Nanobody design against the bacterial UPF0235 protein GH141_03730

This site on UPF0235 protein GH141_03730 poses a mixed chemical problem. The target's Arg14, Arg15, Arg16 and Arg48 present positive charge beside the largely nonpolar Leu45, Tyr49, Phe50 and Ile52, so a binder must accommodate both. All structures and binding outcomes here are computed, and none is measured.

Target sequence: MRLIQVRVVTRASRRRVEELGRDCFKVRVHSAPERGLANAEVKELLARYFGIPRSSVSLIKGERSRNKAFALDIPQDSRKITAHKKED

Starting nanobody: QVQLQESGGGLVQAGGSLRLSCAAAGRLSDSYIMGWFRQAPGKEREFVGTMRLSTGITYYADSVKGRFIISRDNAKNTVYLQMNSLKPEDTAVYYCAARNVDVDVDRSEYYWGQGTQVTVSS

Here is the predicted structure of the unmutated complex.
């Protein structure tokens, strides 16, 4: 399970998922901001972006907000961050 | 354009292992998702697993989870599918696919390889 933060841009002429930082995304959708339409489209685009089924993407928080949290049914992002190994 | 070439298919006994390779030619960057799909005779092509090249994060279909492992080499032009504990139901043509996700959604289509046959005998 991986949690991500999503900023939604509605009524966009072109659809796109853009990574803004670790687990932070901007998602542009065609849909108007009205309830349900934008959320469904954002879910679809996130599923496509991550290469996972739509059922593996769940809206957790921000149903009525352009700033949303989604849960992804995938391993947490564990990219190495340090330039050299630290002694641990 | 991305051109994909699968190799490593063949005949293997149930319980055995096989490693498929997918070599990419053309413009391939870390903004791609690499995927494996398969198609058994008389069935629709089905999802096997993906790897997001920028992070190395993988996702697998439930039917292969824990048995199949996607990896890549350091040159980032070859992706592998390690298939362990093979079952007769894994028999299919396996396809490699690639899709750029750092573009507008309407331009993000899969490029497909030609497929490689995997046959698992009981």

Numbering is sequential along each chain, without an antibody scheme. Mutations are in the binder, and target residues are identified as such. Each trial modifies the incumbent, the best design so far.

Trial 1. The binder bearing p.Tyr59His and p.Arg99Lys is predicted to greatly underperform the incumbent. Tyr59 in CDR2 lies against target Ile52 and Pro53 and hydrogen-bonds to target Ser56, while Arg99 in CDR3 bonds to the target Arg48 backbone. The shorter replacements may not reproduce these contacts, but no reliable pose emerges to check.

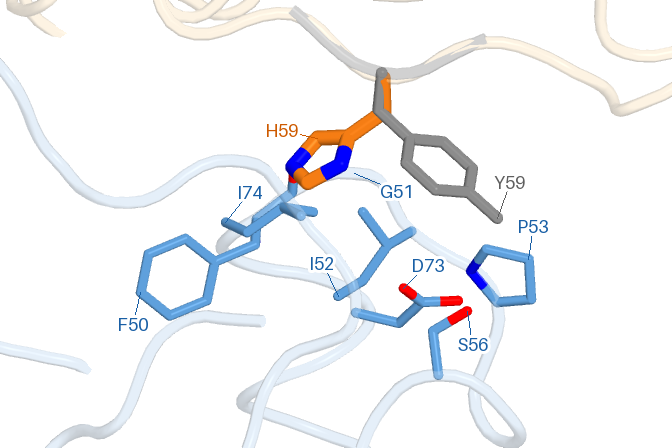
p.Tyr59His near target Ile52, Pro53 and Ser56, overlaid on the earlier pose (old side chain gray, new orange, target blue). Dashes in these pictures mark polar contacts in a single prediction; the text counts only contacts that most of the models share.

Trial 2. Relative to the incumbent, p.Arg99Ser with p.Val101Asp makes a much poorer predicted binder. Serine lacks arginine's reach, and aspartate puts charge where valine touches target Tyr49. Either could explain why the model cannot place the variant.

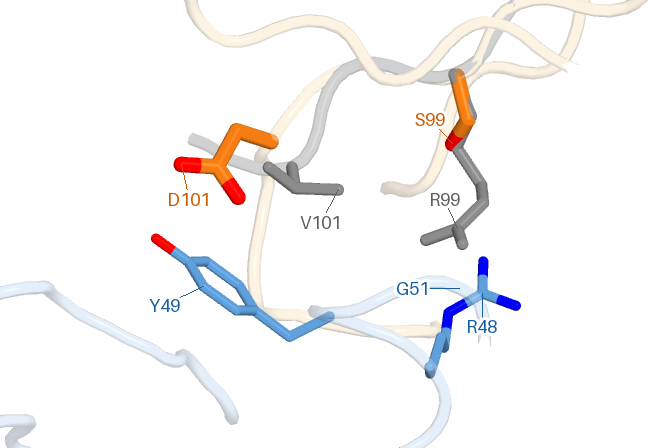
p.Arg99Ser and p.Val101Asp near target Arg48 and Tyr49, overlaid on the earlier pose.

Trial 3. The p.Asp102Ser, p.Asp106Thr variant is expected to bind far less strongly than the incumbent. These CDR3 aspartates form salt bridges with target Arg16 and Arg15, respectively. Neutralizing both plausibly weakens the attraction to the arginine patch, and the pose becomes uncertain.

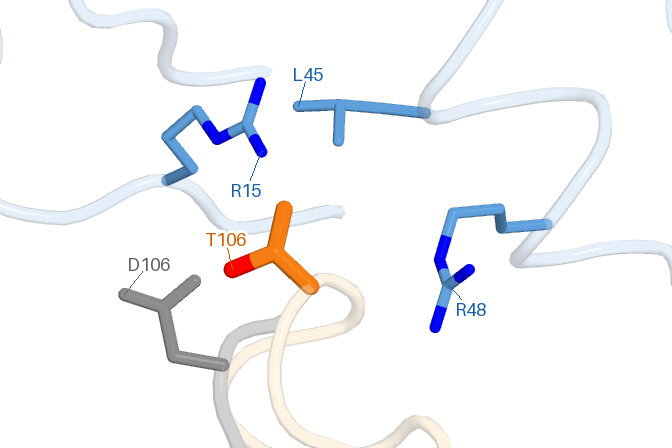
p.Asp106Thr with target Arg15, Leu45 and Arg48.

Trial 4. Judged against the incumbent, the p.Arg52Trp, p.Thr55Tyr variant's predicted hold is looser. In CDR2, Arg52 hydrogen-bonds to the backbone and side chain of target Tyr49, and Thr55 rests on target Arg79. With no dependable pose, the effects of the two new rings remain unexplained.

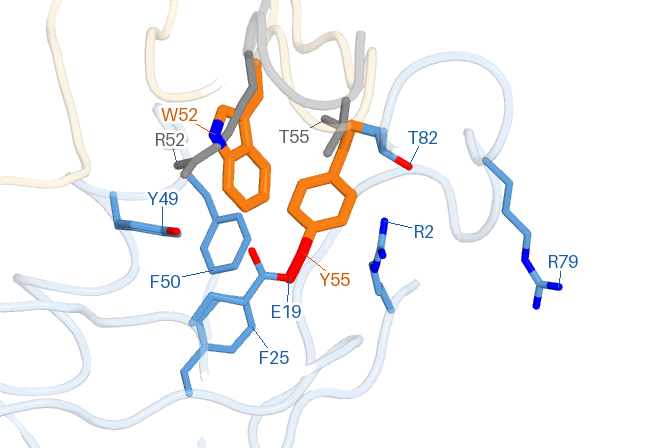
p.Thr55Tyr and p.Arg52Trp with target Tyr49, Phe50 and Arg79.

Trial 5. The binder bearing p.Arg99Gln and p.Asp104Arg falls far below the incumbent in prediction. Asp104 pairs with target Arg14 and Arg16, so arginine there probably turns attraction into repulsion. Arg99 is also lost, and no clear pose remains to separate the effects.

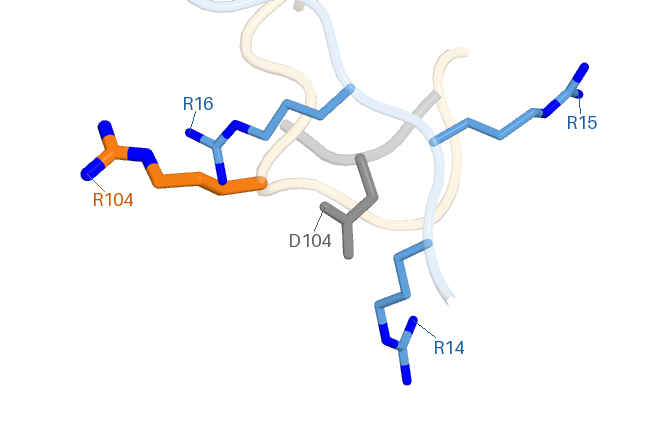
p.Asp104Arg near target Arg14, Arg15 and Arg16, overlaid on the earlier pose.

Trial 6. Together, p.Arg52Pro, p.Val103Ala and p.Asp104Lys make a much poorer predicted binder than the incumbent, with no settled pose. Positive charge again faces the target's arginines, and proline cannot supply Arg52's hydrogen bonds. Val103 only grazes target Arg16, so it has little contact to lose.

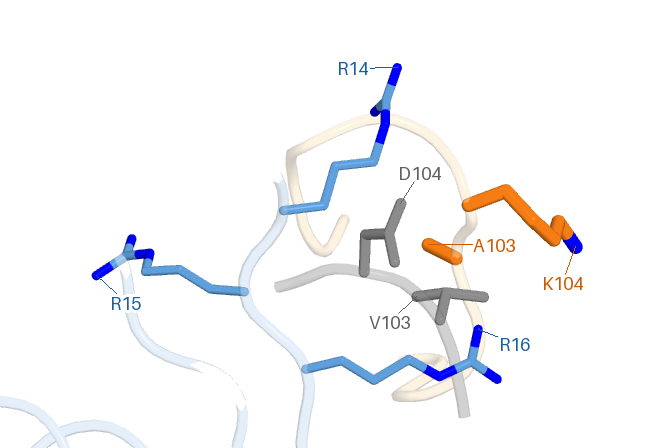
p.Asp104Lys and p.Val103Ala near target Arg14 and Arg16, overlaid on the earlier pose.

Trial 7. The p.Ile57Thr, p.Tyr59Pro, p.Val103Ala variant is predicted to bind more strongly than the incumbent. Ala103 gains a backbone hydrogen bond with target Val17, although Asp102 loses target Arg16. Thr57 trades packing on target Asp77 for glancing contacts. Compact Pro59 keeps target Ile52, perhaps making room for framework Phe47, which now meets target Ile52 and Pro53. All three mutations carry forward.

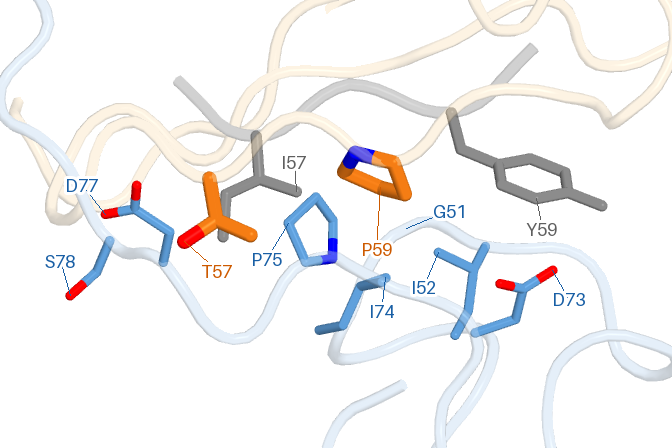
p.Tyr59Pro and p.Ile57Thr with target Ile52, Ile74, Pro75 and Asp77.

Trial 8. With p.Thr55Ser and p.Pro59Tyr, the modelled hold is looser than the incumbent's. Position 55 stays marginal. Tyrosine touches more of the target than proline and regains the bond to target Ser56, but Phe47 loses target Ile52 and Lys65 loses its salt bridge to target Asp73. The ring seems to gain contacts at its neighbours' expense.

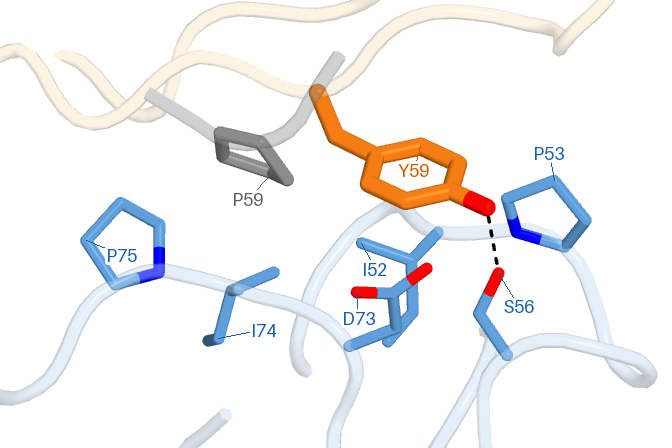
p.Pro59Tyr with target Ile52, Pro53, Ser56 and Asp73.

Trial 9. The binder bearing p.Ile33Tyr, p.Arg52Trp and p.Thr55Ser is predicted to underperform the incumbent by a wide margin. Ile33 in CDR1 lies on target Phe50 and Gly51, and Arg52 bonds to the target Tyr49 backbone. Two larger rings may not fit this arrangement, but without a credible pose the cause stays open.

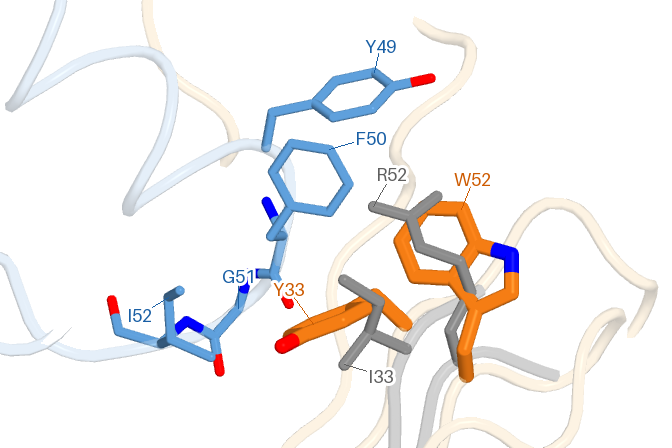
p.Ile33Tyr and p.Arg52Trp near target Tyr49, Phe50 and Gly51, overlaid on the earlier pose.

Trial 10. Relative to the incumbent, p.Thr55Ser, p.Asn100Glu and p.Asp102Arg make a better predicted binder, and all are kept. Asp102 has no steady partner by this stage, so no salt bridge is sacrificed. Arg102 merely brushes target Tyr49, Ser55 stays peripheral and Glu100 makes no lasting contact. The contacts do not explain the gain.

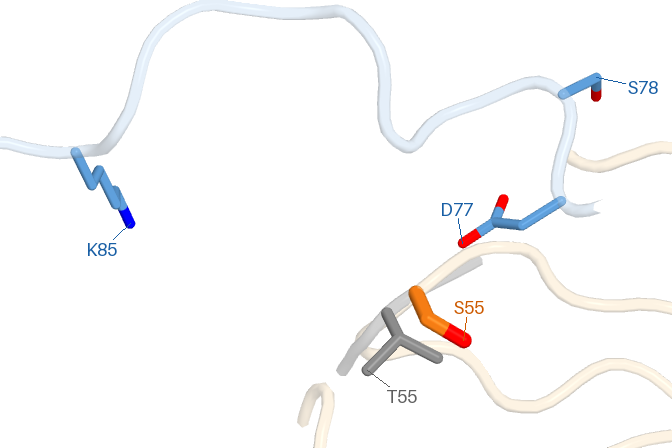
p.Thr55Ser with target Asp77 and Ser78.

Trial 11. The p.Arg52Phe, p.Gly56Tyr, p.Ala103Val variant is expected to bind far less strongly than the incumbent. In a different pose, Phe52 meets target Phe50, Tyr56 meets target Arg79 and Val103 reaches target Leu45 and Tyr49. This packing apparently fails to offset the lost hydrogen bonds from positions 52 and 103 to the backbones of target Tyr49 and Val17.

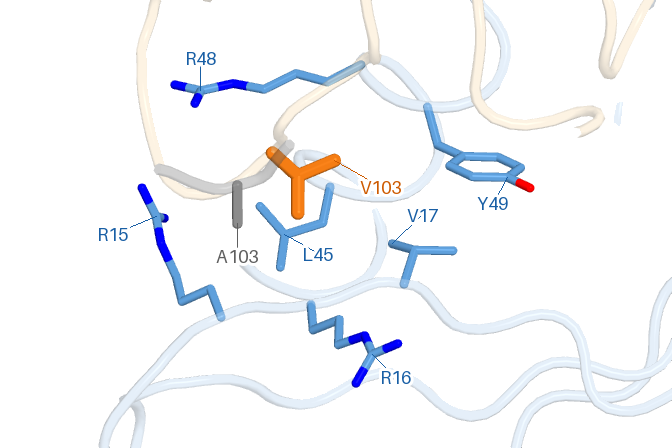
p.Ala103Val near target Val17, Leu45 and Tyr49, with the old binder overlaid on the new pose.

Trial 12. Judged against the incumbent, the p.Arg52Trp, p.Tyr110Glu variant's predicted hold is firmer, and both mutations stay. The pose shifts, and Trp52 nestles against target Phe50, Ile74, Lys80 and Ile81. Its hydrogen bond goes to the target Phe50 backbone, replacing arginine's to target Tyr49. Tryptophan offers both a broad ring and a donor, though trials 4 and 9 suggest that context matters. Position 110 gives up a faint contact with target Gly51.

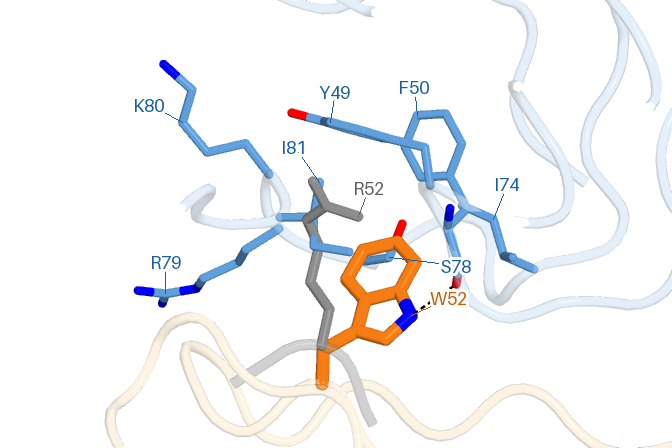
p.Arg52Trp with target Phe50, Ile74, Lys80 and Ile81.

Trial 13. The binder bearing p.Ile33Tyr and p.Met34Val is predicted to outperform the incumbent and replaces it. Tyr33 keeps isoleucine's packing on target Phe50 and adds a hydrogen bond to the target Arg48 backbone, which Arg99 relinquishes. Position 34 has no steady target contact either way. Tyr33, Trp52 and Ser55 now coexist, so trial 9's outcome evidently depends on the surrounding sequence.

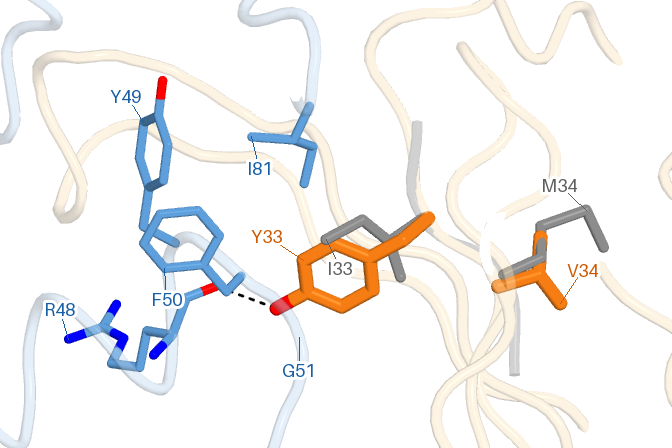
p.Ile33Tyr and p.Met34Val with target Arg48, Phe50 and Gly51.

Trial 14. Relative to the incumbent, p.Ser54Ile with p.Ser55Asp makes a poorer predicted binder. Ser54 hydrogen-bonds to the target Thr82 backbone, whereas isoleucine has no hydroxyl and loses contact. Asp55 only skims target Arg79 and Lys80, forming no salt bridge. Glu100 and Val101 also lose target His84, suggesting that the disturbance spreads to CDR3.

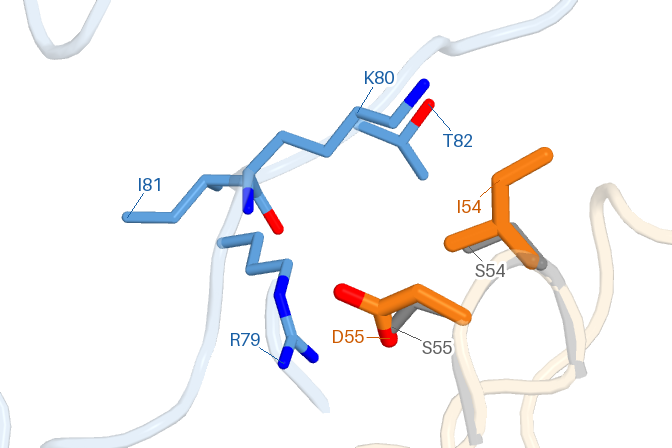
p.Ser54Ile and p.Ser55Asp with target Arg79, Lys80 and Thr82.

Trial 15. The p.Ser55Ala, p.Arg102Tyr, p.Asp106Glu variant is predicted to bind much less strongly than the incumbent. Ala55 settles on target Arg79, and Tyr102 touches target His84 as arginine does. Asp106 bridges target Arg15 and Arg48, but the longer glutamate keeps only the first, and Val105 loses target Val17. Side-chain length may therefore matter alongside charge.

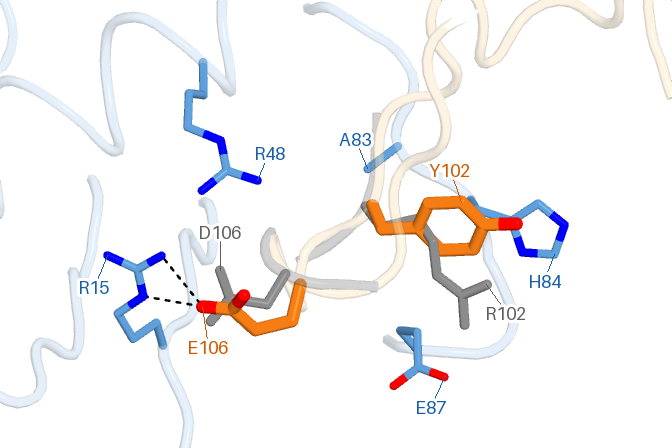
p.Arg102Tyr and p.Asp106Glu with target Arg15, Arg48 and His84.

Trial 16. With p.Arg99Phe, p.Glu100Asp and p.Ala103Tyr, the computed hold is far looser than the incumbent's, and the pose is unresolved. Tyrosine may crowd the backbone pairing of position 103 with target Val17, and aspartate may fall short of Glu100's partner, target His84. Removing Arg99's charge from beside target Arg48 does not rescue the combination.

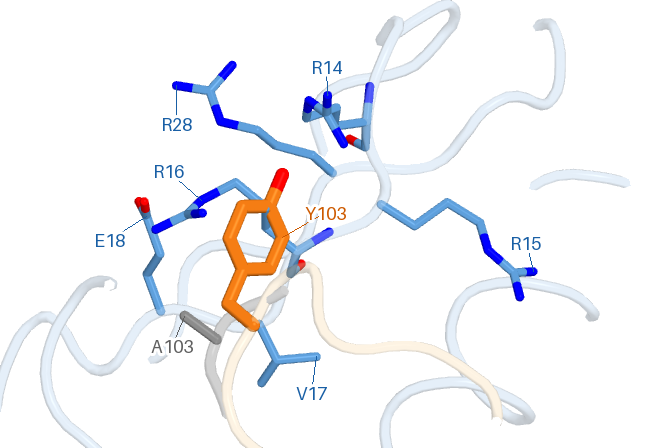
p.Ala103Tyr near target Arg16, Val17 and Glu18, overlaid on the earlier pose.

Trial 17. The binder bearing p.Ser29Thr and p.Arg107Ala is predicted to perform like the incumbent, which stays. Position 29 in CDR1 has no steady target contact with either residue. Alanine removes a positive charge near target Arg14, while Thr57 loses target Pro75. Any relief from repulsion appears small or offset.

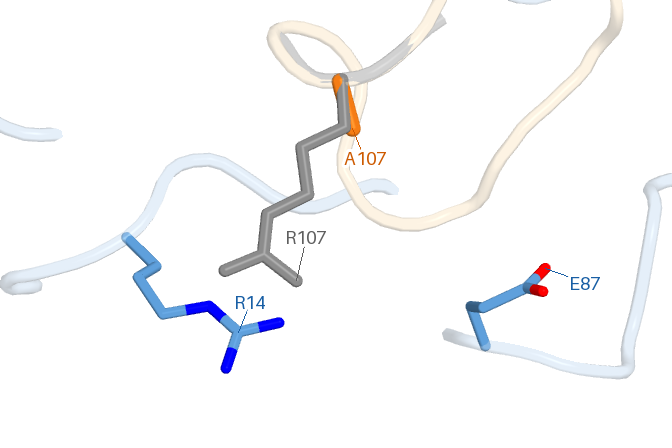
p.Arg107Ala with target Arg14 and Glu87.

Trial 18. Relative to the incumbent, p.Val105Glu with p.Arg107Asp makes a much poorer predicted binder, with no trustworthy pose. Although acids might suit the nearby arginines, Val105 sits against target Val17, Leu45 and Arg48. Burying a carboxylate in that largely nonpolar spot is the likely cost, though the mutation is not tested alone.

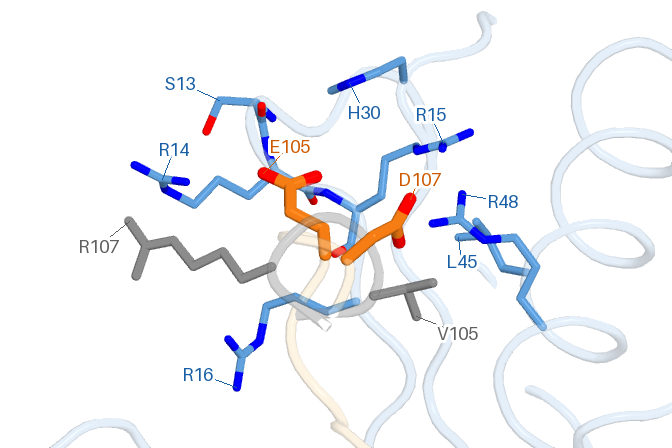
p.Val105Glu and p.Arg107Asp near target Arg14, Leu45 and Arg48, overlaid on the earlier pose.

The best design overall comes from trial 13 and includes the mutations of trials 7, 10 and 12. It is predicted to bind far better than the starting nanobody, with a confidently modelled interface.

Final sequence: QVQLQESGGGLVQAGGSLRLSCAAAGRLSDSYYVGWFRQAPGKEREFVGTMWLSSGTTPYADSVKGRFIISRDNAKNTVYLQMNSLKPEDTAVYYCAAREVRADVDRSEEYWGQGTQVTVSS

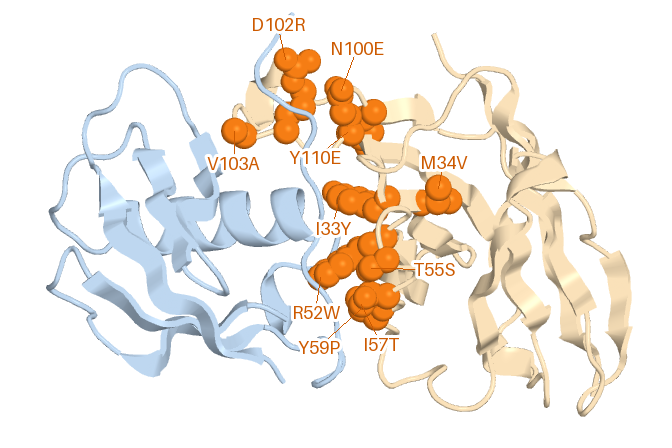
The final complex, with the target pale blue, the binder pale orange and side chains that differ from the start as orange spheres.

Because mutations come in groups, preferences at single positions are inferences. Around target Phe50, the predictions favor aromatic residues that also donate hydrogen bonds, namely Tyr33 and Trp52. They favor compact Pro59 beside Phe47 at target Ile52, and Ser54's hydroxyl at target Thr82. In CDR3, they favor small Ala103 against the target Val17 backbone, nonpolar Val101 and Val105 at target Tyr49 and Leu45, and Glu100 and Arg102 beside target His84. The target's Arg14, Arg15 and Arg48 are best met by Asp104 and Asp106. The predictions disfavor positive charge at 104, acids at 101 or 105, neutralizing or lengthening Asp106, and bulk that adds contacts at the expense of backbone hydrogen bonds or neighbouring packing.